How do you get a small helical protein to hold on to a surface where nonpolar patches lie among charged side chains and exposed backbone? Burying the greasy parts helps, but any polar group buried with them needs a partner to replace water. That is the problem posed by this bacterial zinc finger CGNR domain-containing protein.

Here is the target: MTEFYGDHPALDLMNTVVQGEETWHTDADVMAWLAEAGERGAATAPGKPGELLAAARALRETIRAAVSARKAGTKIDVKALNAALEHARRHMVLVEESGDGLSLQAQYAADTPQQLLAPLAEAAAHLLATADFTLVRKCEDHACTLWFLDRTKSHRRRWCSMALCGNRNKVAAFRQRQQDA

And here is our starting minibinder: YEEIDLDTVNPTPADIERVYRKMVRVTRAAGSAEAMYQVKRFKKALEAYRRGGFPSSRAMLKHLHDLANRVHDESIRQKLLAVLREAKRELQ

Predicted structure:
Amino acid sequence: MTEFYGDHPALDLMNTVVQGEETWHTDADVMAWLAEAGERGAATAPGKPGELLAAARALRETIRAAVSARKAGTKIDVKALNAALEHARRHMVLVEESGDGLSLQAQYAADTPQQLLAPLAEAAAHLLATADFTLVRKCEDHACTLWFLDRTKSHRRRWCSMALCGNRNKVAAFRQRQQDA
Amino acid sequence: YEEIDLDTVNPTPADIERVYRKMVRVTRAAGSAEAMYQVKRFKKALEAYRRGGFPSSRAMLKHLHDLANRVHDESIRQKLLAVLREAKRELQ
């Protein structure tokens, strides 16, 4: 089960590389991640074998570069992200909900790897354009590479997860104070 | 982050299921990657609630409020908060 600490799908996409280690090795790995990150209409990986994997990795690194540049205050190269956005083919669907009548929902075409991934490119572009980047943060644990969006009330979140990185740092700090005492 | 004082209401399990459905409905309509991401988070929270993972229905309602505030997209977030404000009024 993929753990989601980013509190935003674009950041959790970036977090599929953990401490420099790739977590995606097949098209099926990407499809499993997409299903956990949100339901899409595709049951099987579109495209030729390996095409979804390659496209997903490329989009991830495009988003990582843009988020990193935005955080650092350096120039963002938007060309690759804009190319990914061109594949977003949105249409409306009238859906019958049991007991609740009809609802009108936006859906995206998912016939190609690029179309299946385009909603994530949109989510990244939206984050880049609208988020307060003082709240888009890297985990403060030195061994951790995860990014998250801090939407806590206090805006003082330091780690991707208290259970993982927060406790490790608290235990280390407590032991250092005991040794110094 | 929009505060909604939920200490004044005592929701039933049926109330939680109804609020969940309304939150999913307004979120799913957007269809974006963030919308579908948040629906999965609401669903996981509801599944945990059904398994007894919250000390009370009020605690679950407070959790849904926190999840709504954590949504980045302002349009979606405002619709979710409207659902929660209406739920509070109905439960008073």
């Amino acid at each position: 089960m993929t753990e989601f600490y980013g509190d935003h799908p674009a950041l959790d996409l970036m977090n599929t590389v953990v401490q420099g280690e790739e977590t995606w090795h097949t098209d099926a790995d990407v499809m499993a991640w997409l299903a956990e990150a949100g339901e899409r209409g595709a049951a099987t990986a579109p495209g030729k074998p390996g095409e979804l994997l390659a496209a997903a990795r490329a989009l991830r690194e495009t988003i990582r570069a843009a988020v990193s540049a935005r955080k650092a205050g350096t120039k963002i190269d938007v060309k690759a992200l804009n190319a990914a956005l061109e594949h977003a083919r949105r249409h409306m669907v009238l859906v019958e909900e049991s007991g609740d009548g009809l609802s009108l929902q936006a859906q995206y075409a998912a016939d190609t790897p690029q179309q299946l991934l385009a909603p994530l490119a949109e989510a990244a572009a939206h984050l880049l354009a609208t988020a307060d980047f003082t709240l888009v943060r890297k985990c403060e644990d030195h061994a951790c590479t995860l990014w998250f969006l801090d939407r806590t009330k206090s805006h003082r979140r330091r780690w991707c997860s208290m259970a993982l990185c927060g406790n490790r740092n608290k235990v280390a700090a407590f032991r250092q104070r005991q040794q110094d005492a | 982050y929009e505060e909604i004082d939920l200490d004044t209401v005592n929701p039933t399990p049926a109330d939680i299921e109804r609020v969940y459905r309304k939150m999913v409905r307004v979120t799913r309509a957007a269809g974006s990657a963030e919308a579908m991401y948040q629906v999965k988070r609401f669903k996981k929270a509801l599944e945990a609630y059904r398994r007894g993972g919250f000390p009370s229905s009020r605690a679950m309602l407070k959790h849904l409020h926190d999840l709504a505030n954590r949504v980045h997209d302002e349009s979606i977030r405002q619709k979710l908060l409207a659902v929660l404000r209406e739920a509070k009024r109905e439960l008073q």

Every structure and verdict on binding here comes from computation, with nothing measured. We compare each design with the best so far, the template, and swaps always name binder residues.

We begin with R25H/S32T. In helix 1, Arg25 hydrogen-bonds to the backbone of the target's Asp100 and Leu102, while loop residue Ser32 grazes its Tyr108. Predicted affinity decreases sharply, and no reliable pose emerges. Histidine may lack arginine's reach, though either swap could be responsible.

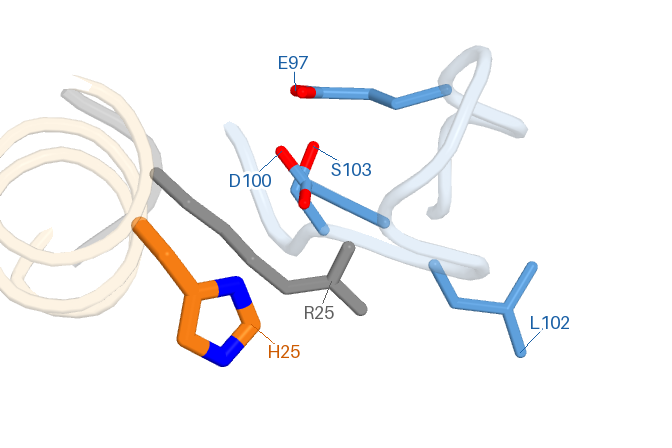
R25H near Glu97, Asp100, Leu102 and Ser103, with the old side chain gray, the new one orange and target residues blue. Dashes in these pictures mark polar contacts in a single prediction; some don't hold up in repeat predictions, and the text doesn't count them.

Staying in helix 1, take R28H/A29K. Arg28 rests against the target's Gln105, and Ala29 shares a backbone hydrogen bond with its Ala106. This scores far below the template, with no dependable placement. Perhaps lysine crowds the close approach to that strand.

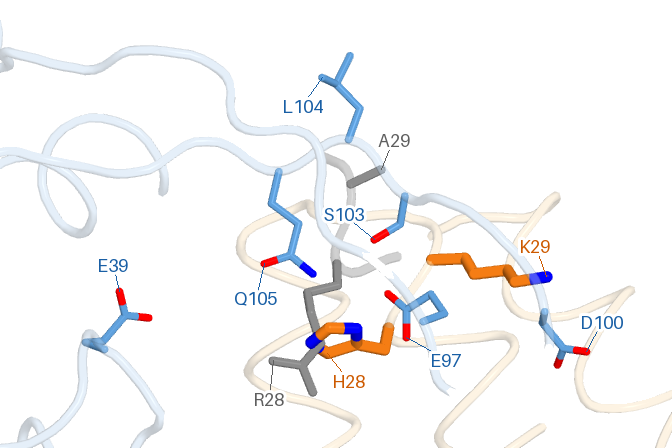
R28H/A29K beside the target's Glu39, Leu104 and Gln105.

Next is A33V/E34T/R70I/H72Q. In helix 2, Ala33 touches the target's Pro119 and Leu120, and Glu34 its Pro9. Arg70, in helix 3, salt-bridges to the target's Asp7, and loop residue His72 nestles among its His8, Leu127, Thr130, Ala131 and Leu149, hydrogen-bonding to Thr130. The modelled interaction gets much weaker and the pose is uncertain. Glutamine may fill that largely nonpolar pocket poorly.

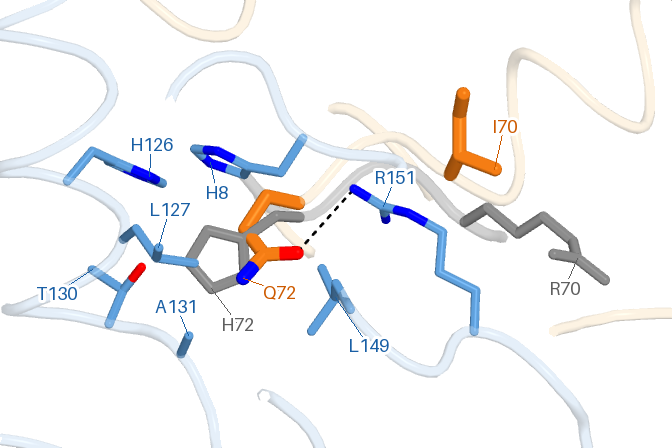
H72Q/R70I with the target's His8, Leu127, Leu149 and Arg151.

R25A/S32L/K40H/V71D revisits Arg25 and Ser32. It also replaces Lys40 in helix 2, which bonds to the target's Ala35 backbone, and loop residue Val71, whose backbone bonds to the target's Arg151. Predicted affinity decreases. Leu32 reaches the target's His126, His40 bonds to its Glu36 backbone, and Asp71 keeps the Arg151 bond. But Ala25 touches nothing steadily and Ala29's bond disappears, suggesting helix 1 has loosened.

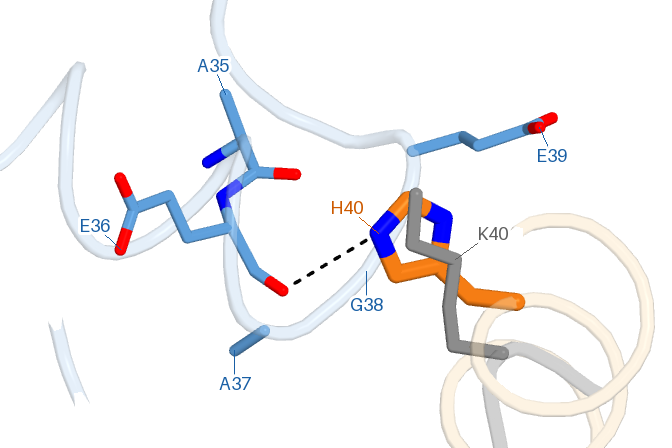
K40H along the target's Ala35 to Glu39.

Now consider A30D/H72F/A82R/V83I. Ala30, in helix 1, skims the target's Arg90 and Ala106, His72 occupies the pocket, and the helix 4 pair has no steady contact. The design scores above the template and replaces it. Phe72 gives up the hydrogen bond but adds the target's His126 to its packing, while Asp30's backbone bonds to Arg90. A nonpolar ring plausibly suits the pocket, although the credit cannot be divided.

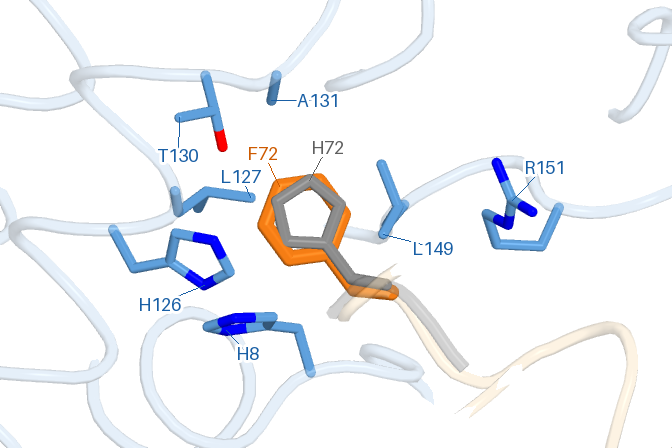
H72F among the target's His8, His126, Leu127 and Leu149.

Y37V/K40Y changes helix 2. Tyr37 lies on the target's Asp7, His8 and Pro9, hydrogen-bonding to backbone there and to Asp12; Lys40 holds the target's Ala35 backbone. Predicted affinity decreases steeply. Val37 touches only the target's Pro9, and Tyr40 only its Glu36. Losing both residues' hydrogen bonds is the likely cost.

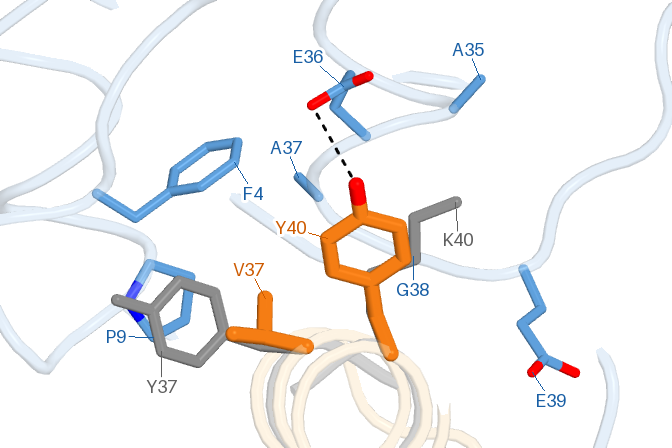
Y37V/K40Y near the target's Pro9, Ala35 and Glu36.

In Y1T/R25H/A33I/R70Q, terminal Tyr1 starts out against the target's Lys153, Arg25 bonded to its Leu102, Ala33 on its Pro119 and Leu120, and Arg70 paired with its Asp7. The modelled interaction gets weaker. Ile33 adds packing on the target's Pro9 and Ala37, but Thr1 loses contact, His25 hardly engages, and Gln70 trades the salt bridge for a backbone bond. Those losses probably outweigh the packing.

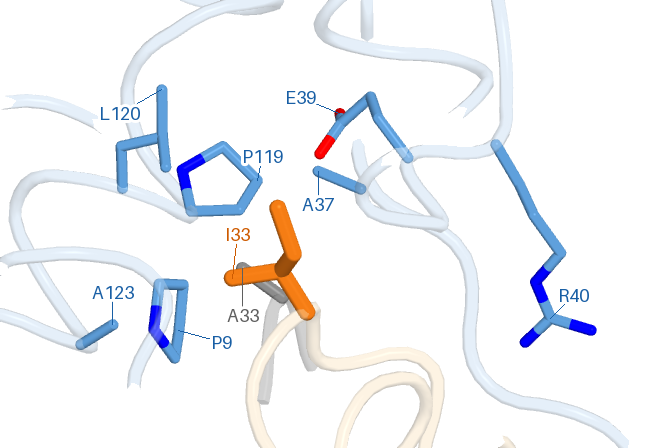
A33I among the target's Pro9, Ala37, Pro119 and Leu120.

What about A33V/F72K? Ala33 sits on the target's Pro119 and Leu120, and Phe72 fills the pocket. It scores far below the template, without a trustworthy pose. Since the larger isoleucine could dock at 33, I suspect the cost of burying lysine's charge.

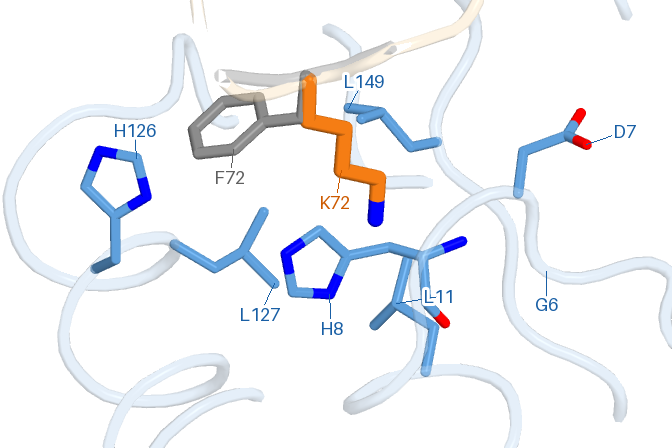
F72K, laid onto the template's pose, near the target's His8, Leu127 and Leu149.

E3W/D30E/E34Y/F72N replaces loop residue Glu3, salt-bridged to the target's Lys153, Asp30 at its Arg90, Glu34, now bonded to its His126, and the pocket phenylalanine. Predicted affinity decreases greatly, leaving the placement unresolved. Small, polar asparagine seems ill suited to the pocket, and a charge pair goes too.

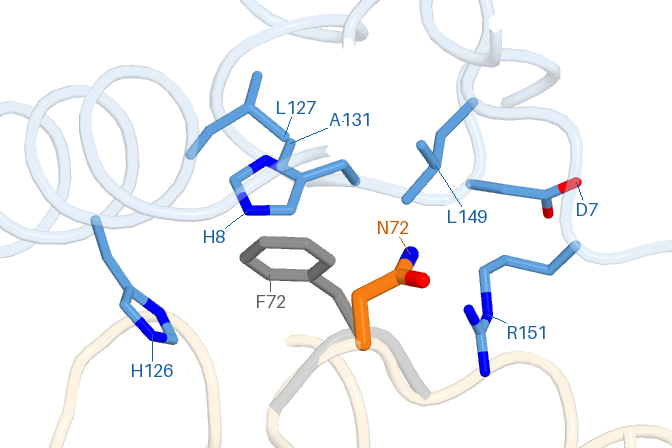
F72N, overlaid on the template's pose, near the target's His8, Leu127 and Leu149.

With A29I/R70Y we change the residues bonded to the target's Ala106 and Asp7. The modelled interaction gets weaker. Ile29's backbone bonds to the target's Arg90 instead, and Arg28 takes over Ala106, suggesting a shift along the strand. Tyr70 leans on the target's Arg151 but cannot supply a salt bridge.

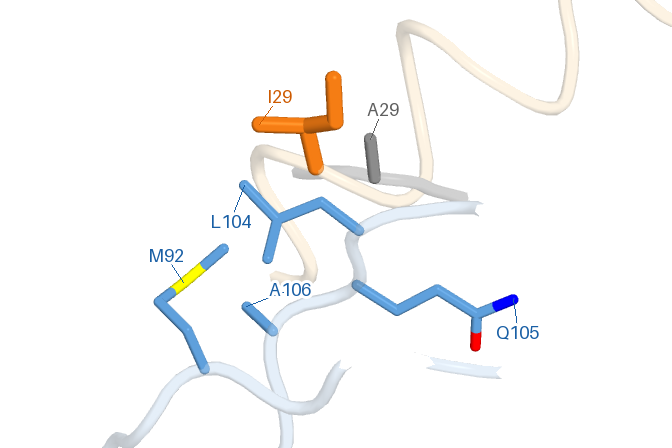
A29I beside the target's Met92, Leu104, Gln105 and Ala106.

E3Q/Y37R/R41Y/R70Q involves Glu3 and Arg70, both in salt bridges, the hydrogen-bonded Tyr37, and Arg41 in helix 2, currently without a steady partner. This lands far below the template in score, and no convincing complex forms. Removing the ring and those charge pairs together may leave too little to orient the binder.

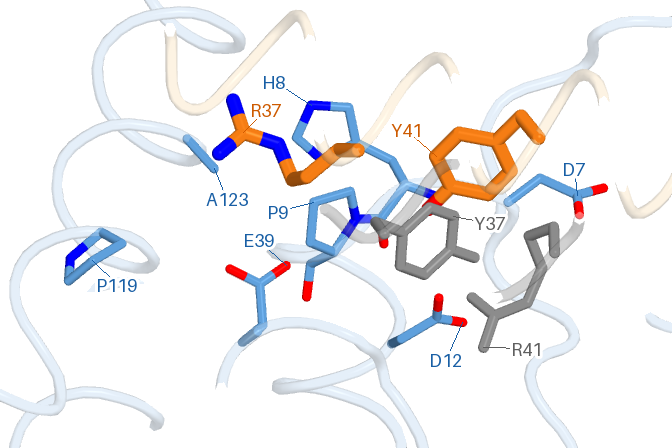
Y37R/R41Y near the target's Asp7, His8, Pro9 and Asp12.

Then comes Y37R/K44R/N69M/R77M. Besides Tyr37, it alters Lys44 (helix 2), paired with the target's Glu36, Asn69 (helix 3), backbone-bonded to its Arg151, and Arg77 (helix 4), near that same positive charge. Predicted affinity decreases drastically, with no reliable pose. Arginine can donate hydrogen bonds, but presumably cannot reproduce tyrosine's fit.

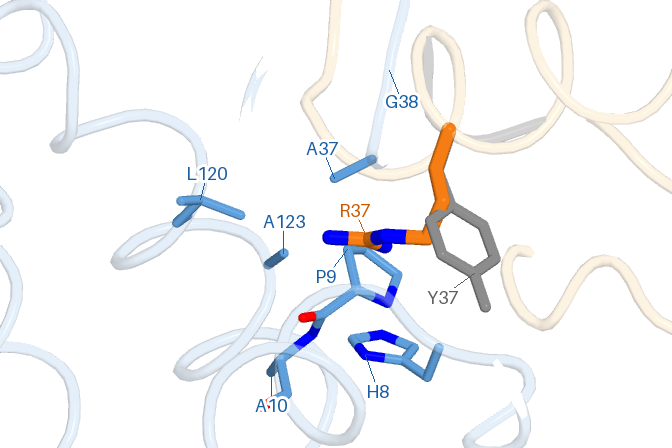
Y37R, placed on the template's pose, near the target's His8, Pro9 and Leu120.

Now Y1F/Q38W. Tyr1 lies against the target's Lys153, and Gln38, in helix 2, has no lasting contact. Predicted affinity increases, and this becomes the template. Phe1 keeps the lysine contact, suggesting the hydroxyl is dispensable, while Trp38 settles against the target's Asp7. The broad indole may help by covering more surface, though neither swap is tested alone.

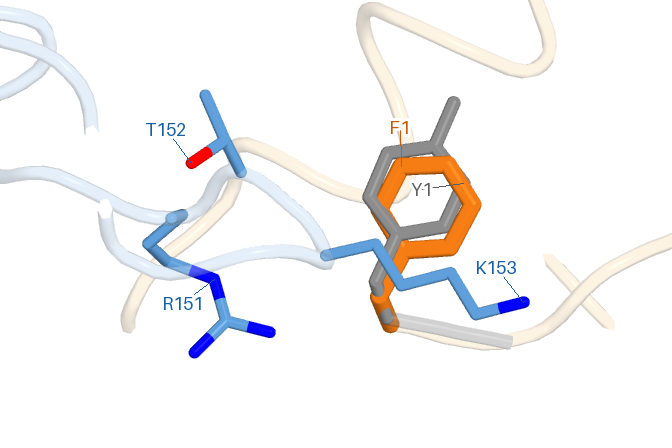
Y1F beside the target's Arg151, Thr152 and Lys153.

A33V/V71E/F72Y/R77D changes Ala33 on its nonpolar patch, Phe72 in the pocket, and Val71 and Arg77, both touching the target's Arg151. The modelled interaction gets far weaker, and the pose is undetermined. The pocket may not accommodate tyrosine's hydroxyl, but the accompanying swaps cloud that reading.

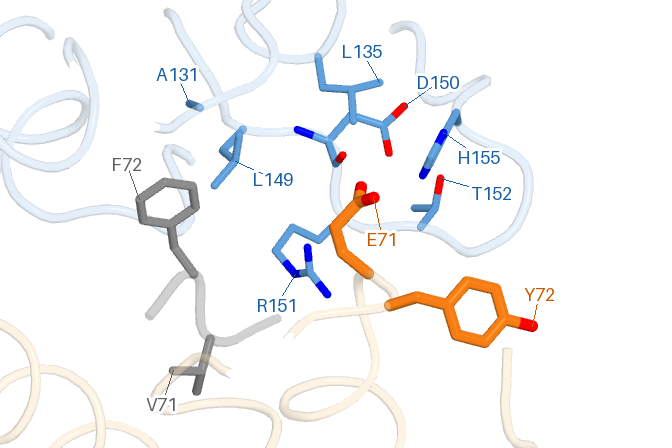
F72Y/V71E, superimposed on the template's pose, near the target's Ala131, Leu149 and Arg151.

In A29P/F72V, the outgoing residues hold the target's Ala106 and fill the pocket. The design scores below the template. Pro29 preserves the backbone bond, although Arg25 loses its own. Val72 reaches only the target's His8, so being nonpolar is apparently not enough without size.

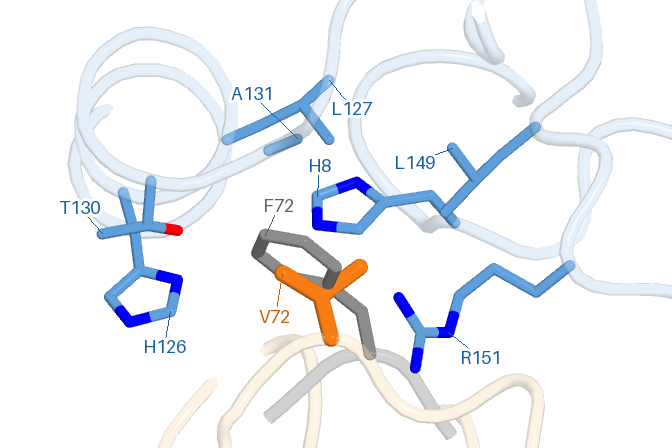
F72V among the target's His8, His126, Leu127 and Leu149.

Consider F1M/E34Y/M36F/D73P. Phe1 touches the target's Lys153, Glu34 its Pro9, and loop residue Asp73 its His126; Met36, in helix 2, packs on the target's Gly38 and Glu39 and bonds to the latter's backbone. Predicted affinity decreases. Tyr34 and Phe36 gain packing and Pro73 keeps its contact, but Met1 only brushes the target, Phe36 lacks the backbone bond, and Ala29 shifts to the target's Leu104. The added bulk may displace the helices.

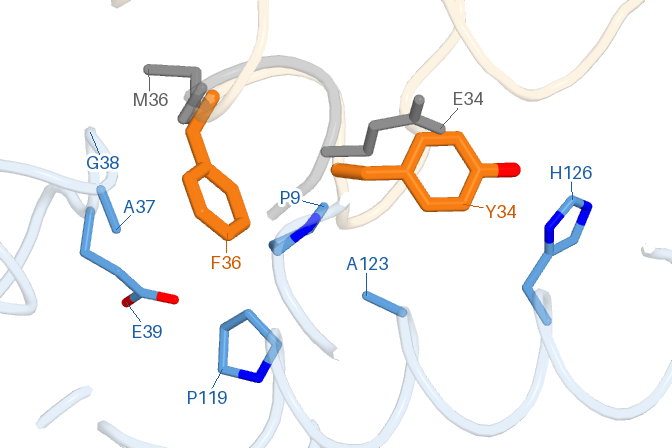
M36F/E34Y near the target's Pro9, Glu39, Pro119 and His126.

E3N/R21H/M36I/Y37G replaces Glu3 at the target's Lys153, helix 1's Arg21, which skims its Asp100, Met36 at its Glu39, and Tyr37 at its Asp12. The modelled interaction gets much weaker, with no credible pose. Glycine removes the ring and hydroxyl altogether, and may also destabilize helix 2.

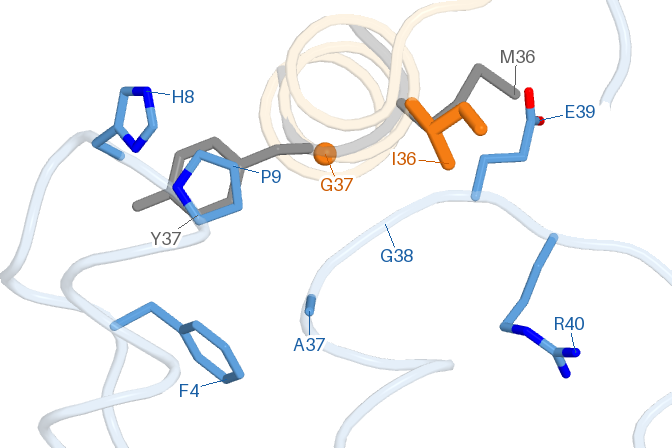
Y37G/M36I, mapped onto the template's pose, near the target's His8, Pro9 and Glu39.

The best design therefore carries Y1F/A30D/Q38W/H72F/A82R/V83I. It scores far above the start, with a confidently predicted interface: FEEIDLDTVNPTPADIERVYRKMVRVTRADGSAEAMYWVKRFKKALEAYRRGGFPSSRAMLKHLHDLANRVFDESIRQKLLRILREAKRELQ

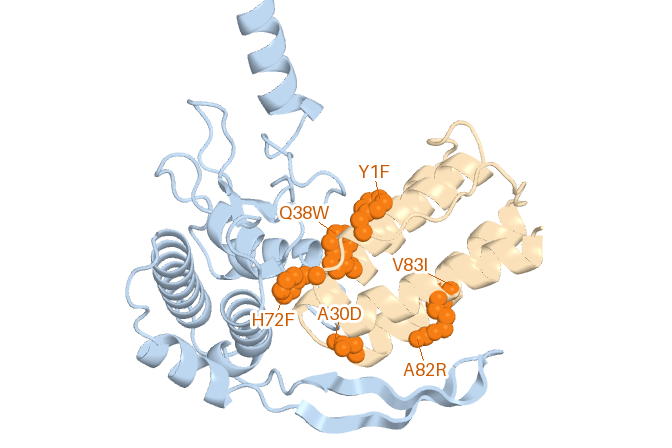
The final complex, target pale blue and binder pale orange, with side chains that differ from the start as orange spheres.

So what does this target want? Remembering that the swaps always come in groups, the predictions favor phenylalanine at binder position 72, filling the pocket around the target's Leu127 and Leu149, and tyrosine at 37, packing on its Pro9 and bonding to its Asp12. Around these, they favor aromatic rings at 1 and 38, alanine at 29 and 33, and Arg25 and Lys40 reaching target backbone. Binder Glu3, Lys44 and Arg70 supply charges complementary to the target's Lys153, Glu36 and Asp7. The predictions argue against small or charged residues at 72, against replacing Tyr37, and against buying extra packing at the expense of backbone hydrogen bonds and salt bridges.